# Side-chain preferences at a nanobody interface with a CsbD-like protein

## The starting interface

The starting design was a nanobody (VHH) modelled against a bacterial CsbD-like domain-containing protein, which it met with all three CDRs and part of its framework. All structures and binding effects were computed with a model, and none was measured.

Target sequence: MQNNNKSIKDDWVKITRIIKARFKKITDDNIESMEENLELLTDHLQSIYGYTKDRADKELEKLKASIHAATKPKKKVSSKNEVSPNDTQQV

Starting nanobody: EVQLVESGGGLVQPGRSLTLSCAASGFTGSPKYMGWYRQAPGKQRELVAAIALSLTNYADSVKGRFTISRDNAKNSIYLQMNSLRPEDTALYYCAAVPGTRDGTEYWGQGTQVTVSS

Computed backbone of the complex, before any changes:
């Protein structure tokens, strides 16, 4: 199979879908209005959801983790632990 | 006219480093998603690294060795490639999506990276 995860549109859609699934009140217009600064998302969370700034920051950290996990290649379980680049060095 | 122009590719020995650059122009504002993809002969194009909304994402094969960065003032992204290996040999493409309203995929012409003794 070719085309699995090869289109950048697919990668972008995955990110936006995760945002909207986690925060159902966040719209495409809200996402479009964000610059390359996630602080604007916390502004939306405060204004739309009534979150405090501290809560909006915590929700942003959870969102970052979810996006990172969903956009990685699948991890394998080998031996007894997952192998990550940070843990595979021989030094 | 929208353009993505890659530069910085070349022939290097294993273990060396390269920095790729991609200059974006012609967009209305900054693209929401930008990234690096690569394609080796006979293989599928694959994600290397992407940045969107200040979030970064890396393929497992390059994690810890490659770093994507973005300079919003220059509307450019960079790929710092350290500890290069022969399997990193590929044509590296810069790509962008403007946003959710304009989901058009834009691609650069590619810059060749060859890692060989």
């Amino acid at each position: 199979m070719q085309n699995n995860n090869k289109s950048i549109k697919d990668d972008w859609v995955k990110i936006t879908r995760i945002i909207k699934a986690r925060f159902k009140k966040i719209t495409d217009d809200n996402i479009e209005s964000m610059e390359e600064n996630l602080e604007l998302l916390t502004d939306h969370l405060q204004s739309i959801y009534g979150y405090t700034k501290d809560r909006a920051d915590k929700e942003l950290e959870k969102l970052k983790a979810s996006i990172h996990a969903a956009t990685k290649p699948k991890k394998k379980v080998s031996s007894k632990n997952e192998v990550s680049p940070n843990d595979t060095q021989q030094v | 006219e929208v353009q993505l122009v890659e530069s910085g590719g070349g022939l290097v020995q294993p273990g060396r480093s390269l920095t790729l650059s991609c200059a974006a122009s012609g967009f209305t504002g900054s693209p929401k998603y930008m990234g690096w993809y690569r394609q080796a002969p006979g293989k599928q194009r694959e994600l290397v690294a992407a940045i969107a909304l200040s979030l970064t994402n890396y393929a497992d094969s390059v994690k810890g060795r490659f770093t994507i960065s973005r300079d919003n003032a220059k509307n450019s992204i960079y790929l710092q490639m350290n500890s290069l290996r022969p399997e990193d040999t590929a044509l590296y493409y810069c790509a962008a999506v403007p946003g959710t309203r304009d989901g058009t995929e834009y691609w650069g012409q590619g810059t060749q990276v060859t890692v060989s003794s």

Residues are numbered sequentially along each chain, without an antibody numbering scheme. The target helix bearing I8, D11, W12 and I15 lay against binder residues that included K32, Y33, Y37, A52, A95 and V97. In CDR2, L53 and S54 met the target loop around E36, while L55 and N57 reached the target helix carrying K64, I67 and T71. In CDR3, T100 and R101 engaged the target's acidic D28, D29 and E32. Each candidate was made from the best design so far, the incumbent, and compared with it.

## CDR2 and CDR1

The first candidate, L53→V, came out far behind in the prediction. Binder L53 had rested against target M34 and L38 and hydrogen-bonded through its backbone to E36. With valine, the nanobody could not be placed reliably. The shorter, β-branched side chain may have fitted this loop poorly.

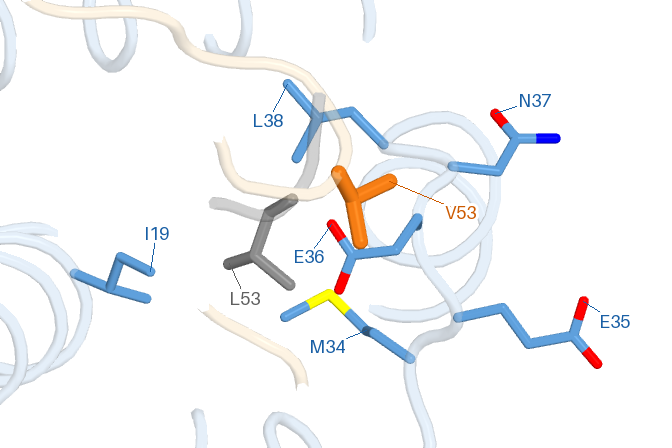
L53→V laid onto the earlier pose near target M34, E36 and L38, with the old side chain gray, the new one orange and target residues blue. Dashes in these pictures mark polar contacts in a single prediction; a bond that most other predictions lack is treated as absent in the text.

A59→T left predicted binding essentially unchanged, and the starting design remained the incumbent. Alanine and threonine alike only grazed target P73, suggesting that this CDR2 position was too peripheral to matter much.

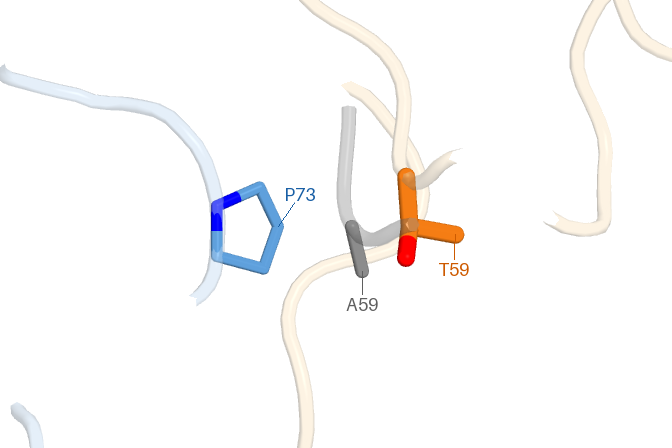
A59→T beside target P73.

Y33→N also came out level and was not retained. The CDR1 tyrosine had contacted target D11, W12 and I15, with a hydrogen bond to D11. Asparagine lay against target I8 and W12 and bonded to the I8 backbone, as binder Y37 now did too. These new bonds may have offset the loss of the ring.

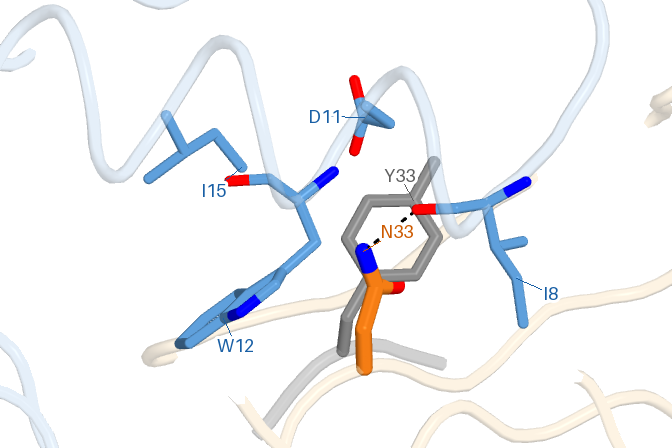
Y33→N with target I8, D11, W12 and I15.

## CDR3 and the middle of CDR2

The G103→I candidate was predicted to bind more tightly and became the incumbent. Glycine had scarcely reached target K9, whereas isoleucine packed against it, plausibly using the hydrocarbon portion of the lysine. Contacts also changed in CDR2, where L53 and L55 left target L38 for other hydrophobic residues, so the benefit may not have been wholly local.

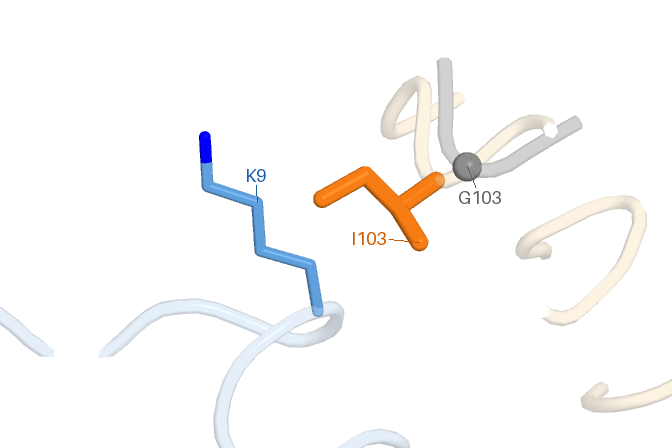
G103→I next to target K9.

T100→V made no appreciable difference to the prediction, and threonine stayed. Valine gave up the side-chain hydrogen bond to target E32, kept the backbone bond, and added packing against target T16 and E32. The two residues are similar in shape, and the extra packing may have compensated for the missing hydroxyl.

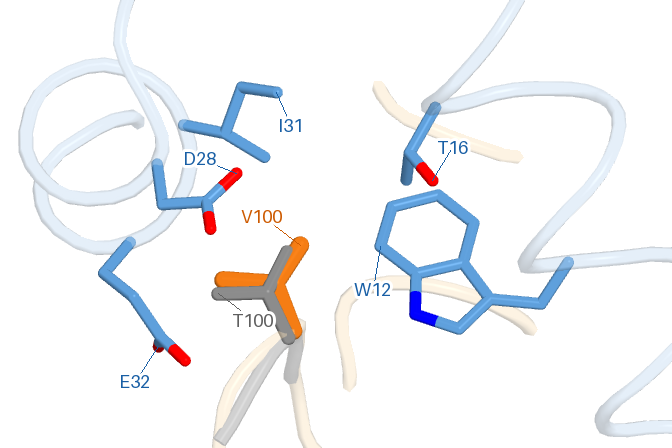
T100→V among target W12, T16, D28, I31 and E32.

The replacement S54→G was computed to be neutral and was set aside. In the incumbent, serine made only glancing contact with target E36 and L41. Glycine formed a backbone-to-backbone hydrogen bond with E36 and the pose shifted, with gains and losses elsewhere that apparently cancelled.

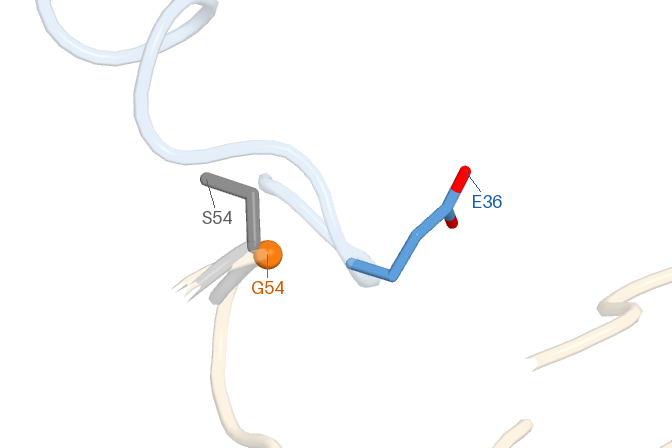
S54→G near target E36, with the old binder laid onto the new pose.

A95→F came out ahead in the prediction and was carried forward alongside I103. Both residues contacted target I8, but an aromatic ring offers much more nonpolar surface than a methyl group and probably covered it better. Binder Y33 also gained contact with target I8, and binder A52 with I15, although the hydrogen bond from binder Y37 to target D11 was lost.

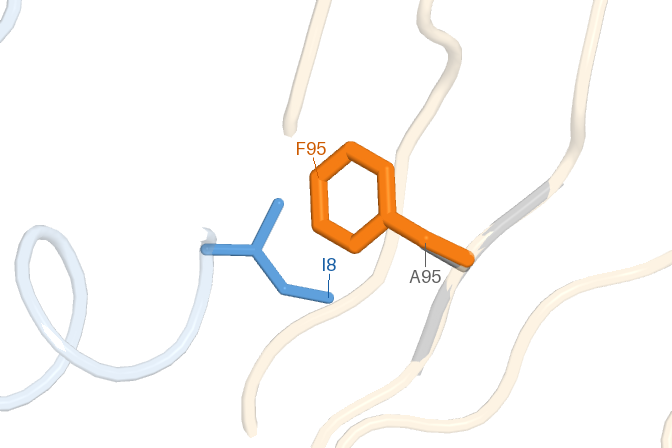
A95→F against target I8.

## CDR1 and CDR2 around target W12 and E36

Y33→R was computed to be strongly unfavorable. Tyrosine had by then settled against target I8, W12 and I15, and the arginine candidate yielded no dependable pose. Since asparagine had been tolerated in the starting design, the likelier cause was a long, charged side chain on a hydrophobic surface, rather than the loss of the ring.

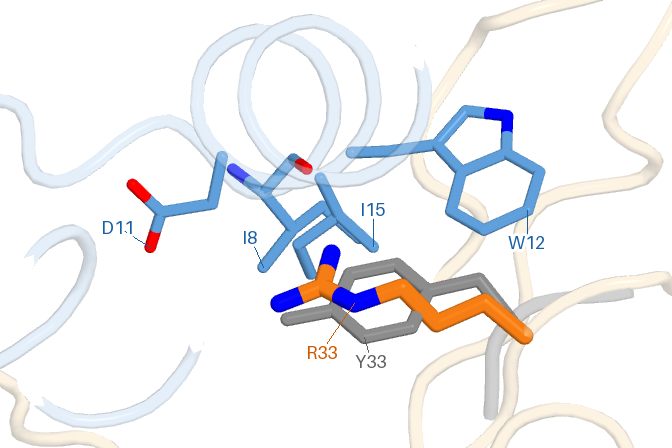
Y33→R laid onto the earlier pose, with target I8, D11, W12 and I15.

S54→G, now made in the design carrying F95, again finished level in the prediction and was not kept. Here serine had packed against target N37 and L38, with hydrogen bonds to E36 and the L38 backbone. Glycine only brushed these residues, but a new salt bridge between binder K32 and target E36 may have helped make up the difference.

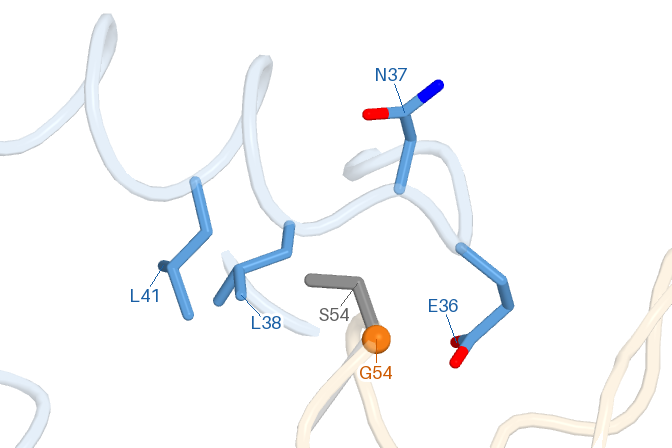
S54→G beside target E36, N37, L38 and L41.

With S54→A, the nanobody was predicted to bind more tightly, and this candidate became the incumbent. Alanine lost the hydrogen bond to the target L38 backbone but kept its own backbone bond to E36 and packed against E36, N37 and L38. A methyl group seemed to suit the site, supplying contact that glycine lacked without a hydroxyl to strip of water.

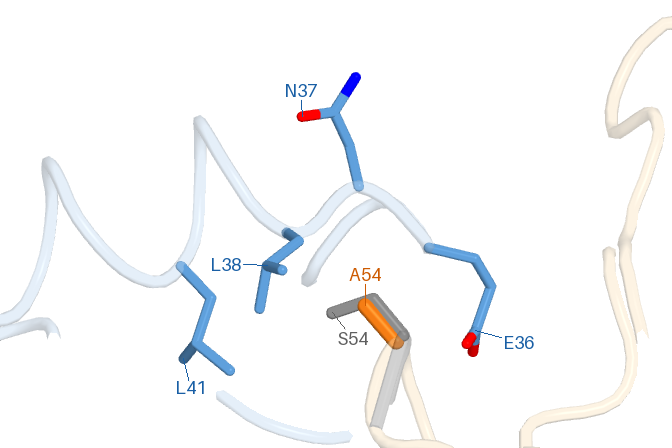
S54→A with target E36, N37, L38 and L41.

A52→R fell far behind in the prediction. The binder's alanine had been tucked against target W12 and I15, and no credible arrangement of the complex emerged with arginine. This nonpolar site probably could not accommodate its bulk, its charge or both.

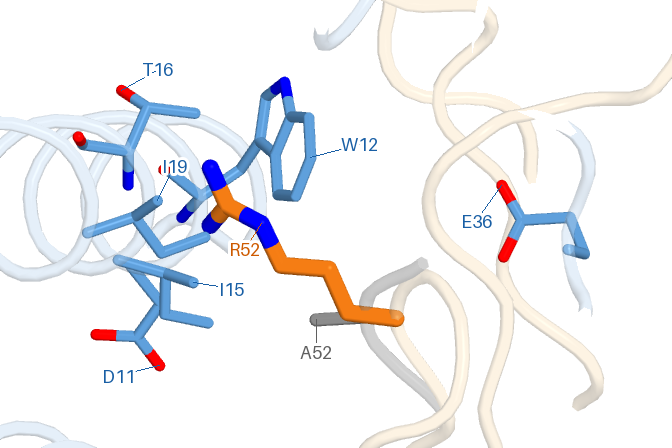
A52→R laid onto the earlier pose, near target W12, I15 and I19.

The K32→R candidate was predicted to bind much more weakly. The binder's lysine had contacted target W12 and E32 and hydrogen-bonded to the backbones of E32 and M34. Arginine kept most of this and reached target E35, but lost the M34 bond, and several CDR2 contacts were rearranged. Lysine's compact ammonium group may have fitted better between the backbone carbonyls, though the contacts only partly explained so large a penalty.

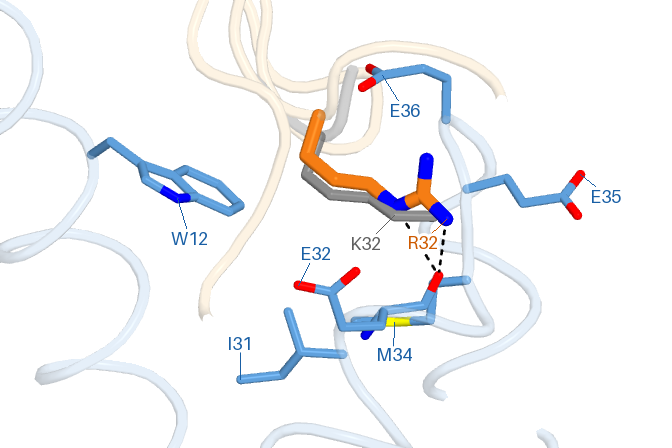
K32→R among target W12, E32, M34 and E35.

## CDR3 and the edge of CDR1

G99→I was computed to be unfavorable. The glycine backbone had hydrogen-bonded to target W12, whereas isoleucine lost that bond and leaned against target E32. Glycine's conformational freedom may have been what allowed CDR3 to present its backbone to the tryptophan.

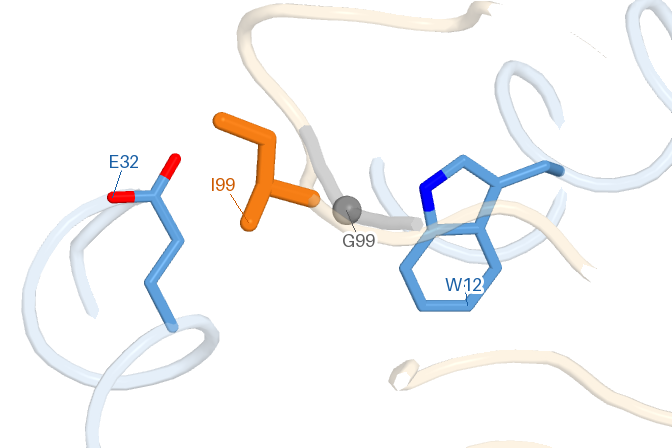
G99→I with target W12 and E32.

The prediction was indifferent to S30→A, so the incumbent stood. Neither side chain did more than skim target E36, and no other contact changed, as would be expected at the rim of an interface.

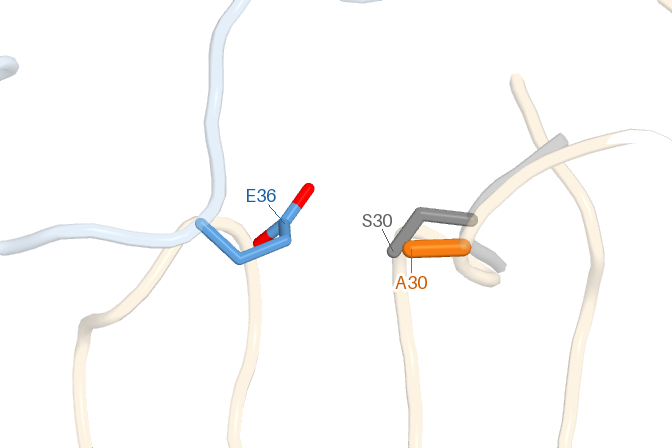
S30→A near target E36.

The reversion F95→A came out behind in the prediction, and phenylalanine was retained. Alanine still touched target I8, but binder Y33 no longer did, while binder Y37 recovered its hydrogen bond to target D11. Together with the forward replacement, this suggested that fuller packing around I8 was worth more than that bond.

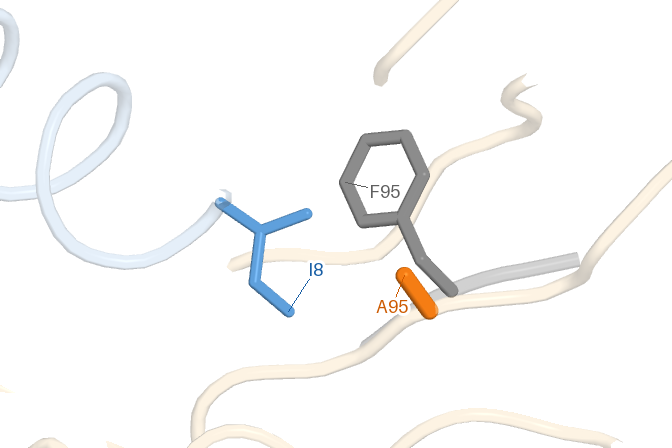
F95→A beside target I8.

I103→E was predicted to bind about as well as the incumbent, which kept its isoleucine. Glutamate also packed against target K9, with no salt bridge evident despite the opposite charges. The earlier gain over glycine therefore seemed to reflect a side chain able to reach the lysine, more than hydrophobicity as such.

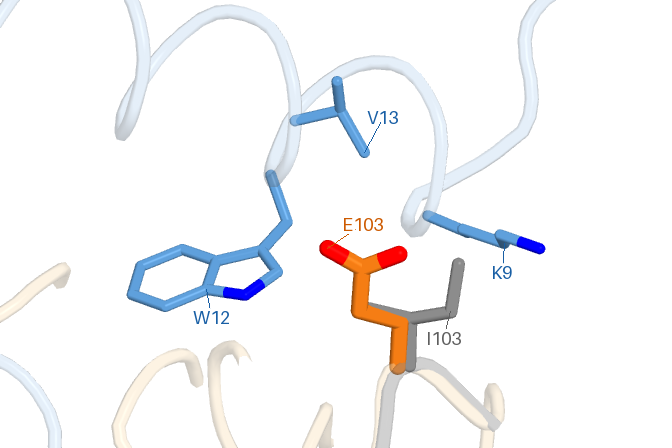
I103→E with target K9, W12 and V13.

V97→Y weakened predicted binding. Valine had contacted both target I8 and W12, whereas tyrosine lay against K9 and W12. Binder A52 also lost contact with W12, and binder G99 lost its hydrogen bond to it, suggesting that the larger ring disturbed the fit around the tryptophan.

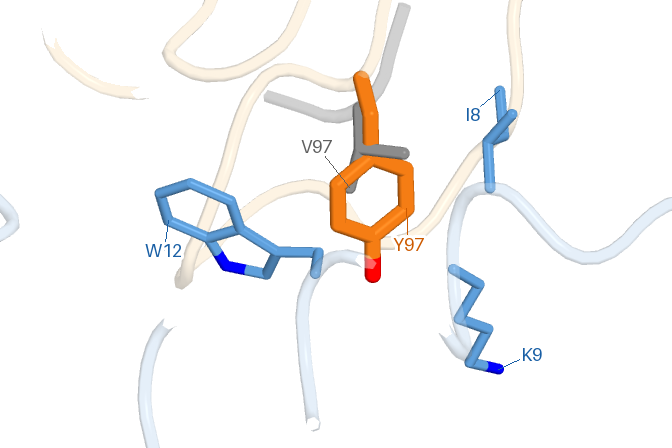
V97→Y among target I8, K9 and W12.

## The interface as a whole

The best design overall carried S54→A/A95→F/G103→I. It came out far ahead of the starting nanobody in the prediction, and its interface was modelled with confidence.

Final nanobody: EVQLVESGGGLVQPGRSLTLSCAASGFTGSPKYMGWYRQAPGKQRELVAAIALALTNYADSVKGRFTISRDNAKNSIYLQMNSLRPEDTALYYCFAVPGTRDITEYWGQGTQVTVSS

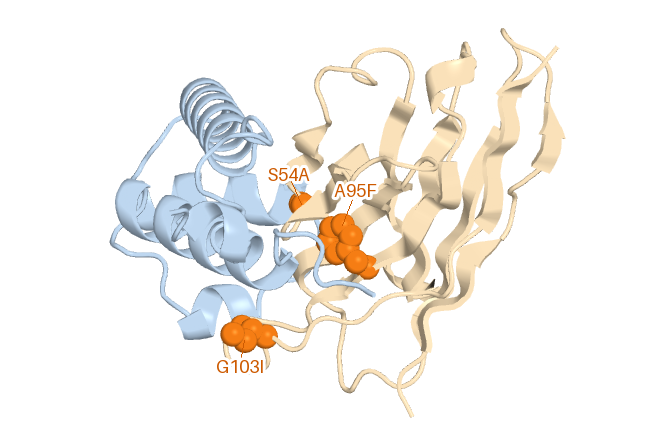
The whole final complex, with the target pale blue, the binder pale orange and the side chains that differ from the start as orange spheres.

The predictions favored a binder that closely covered the target's hydrophobic I8, W12 and I15, with side chains sized to each site. On the binder, this meant phenylalanine at 95, a compact valine at 97, alanine at 52 and glycine at 99, whose backbone bonded to W12. Binder position 33 accepted neutral tyrosine or asparagine, and 103 benefited from a side chain reaching target K9, whether isoleucine or glutamate.

Along the target stretch from D28 to L38, the predictions favored the binder's lysine at 32 for its bonds to the target backbone, leucine at 53 and alanine at 54. Threonine and valine served about equally at binder position 100, and the small changes at peripheral positions 30 and 59 offered nothing. The replacements to avoid were arginine at 32, 33 or 52, despite the acidic target residues nearby, the shorter valine at 53, and added bulk at 97 or 99 beside target W12.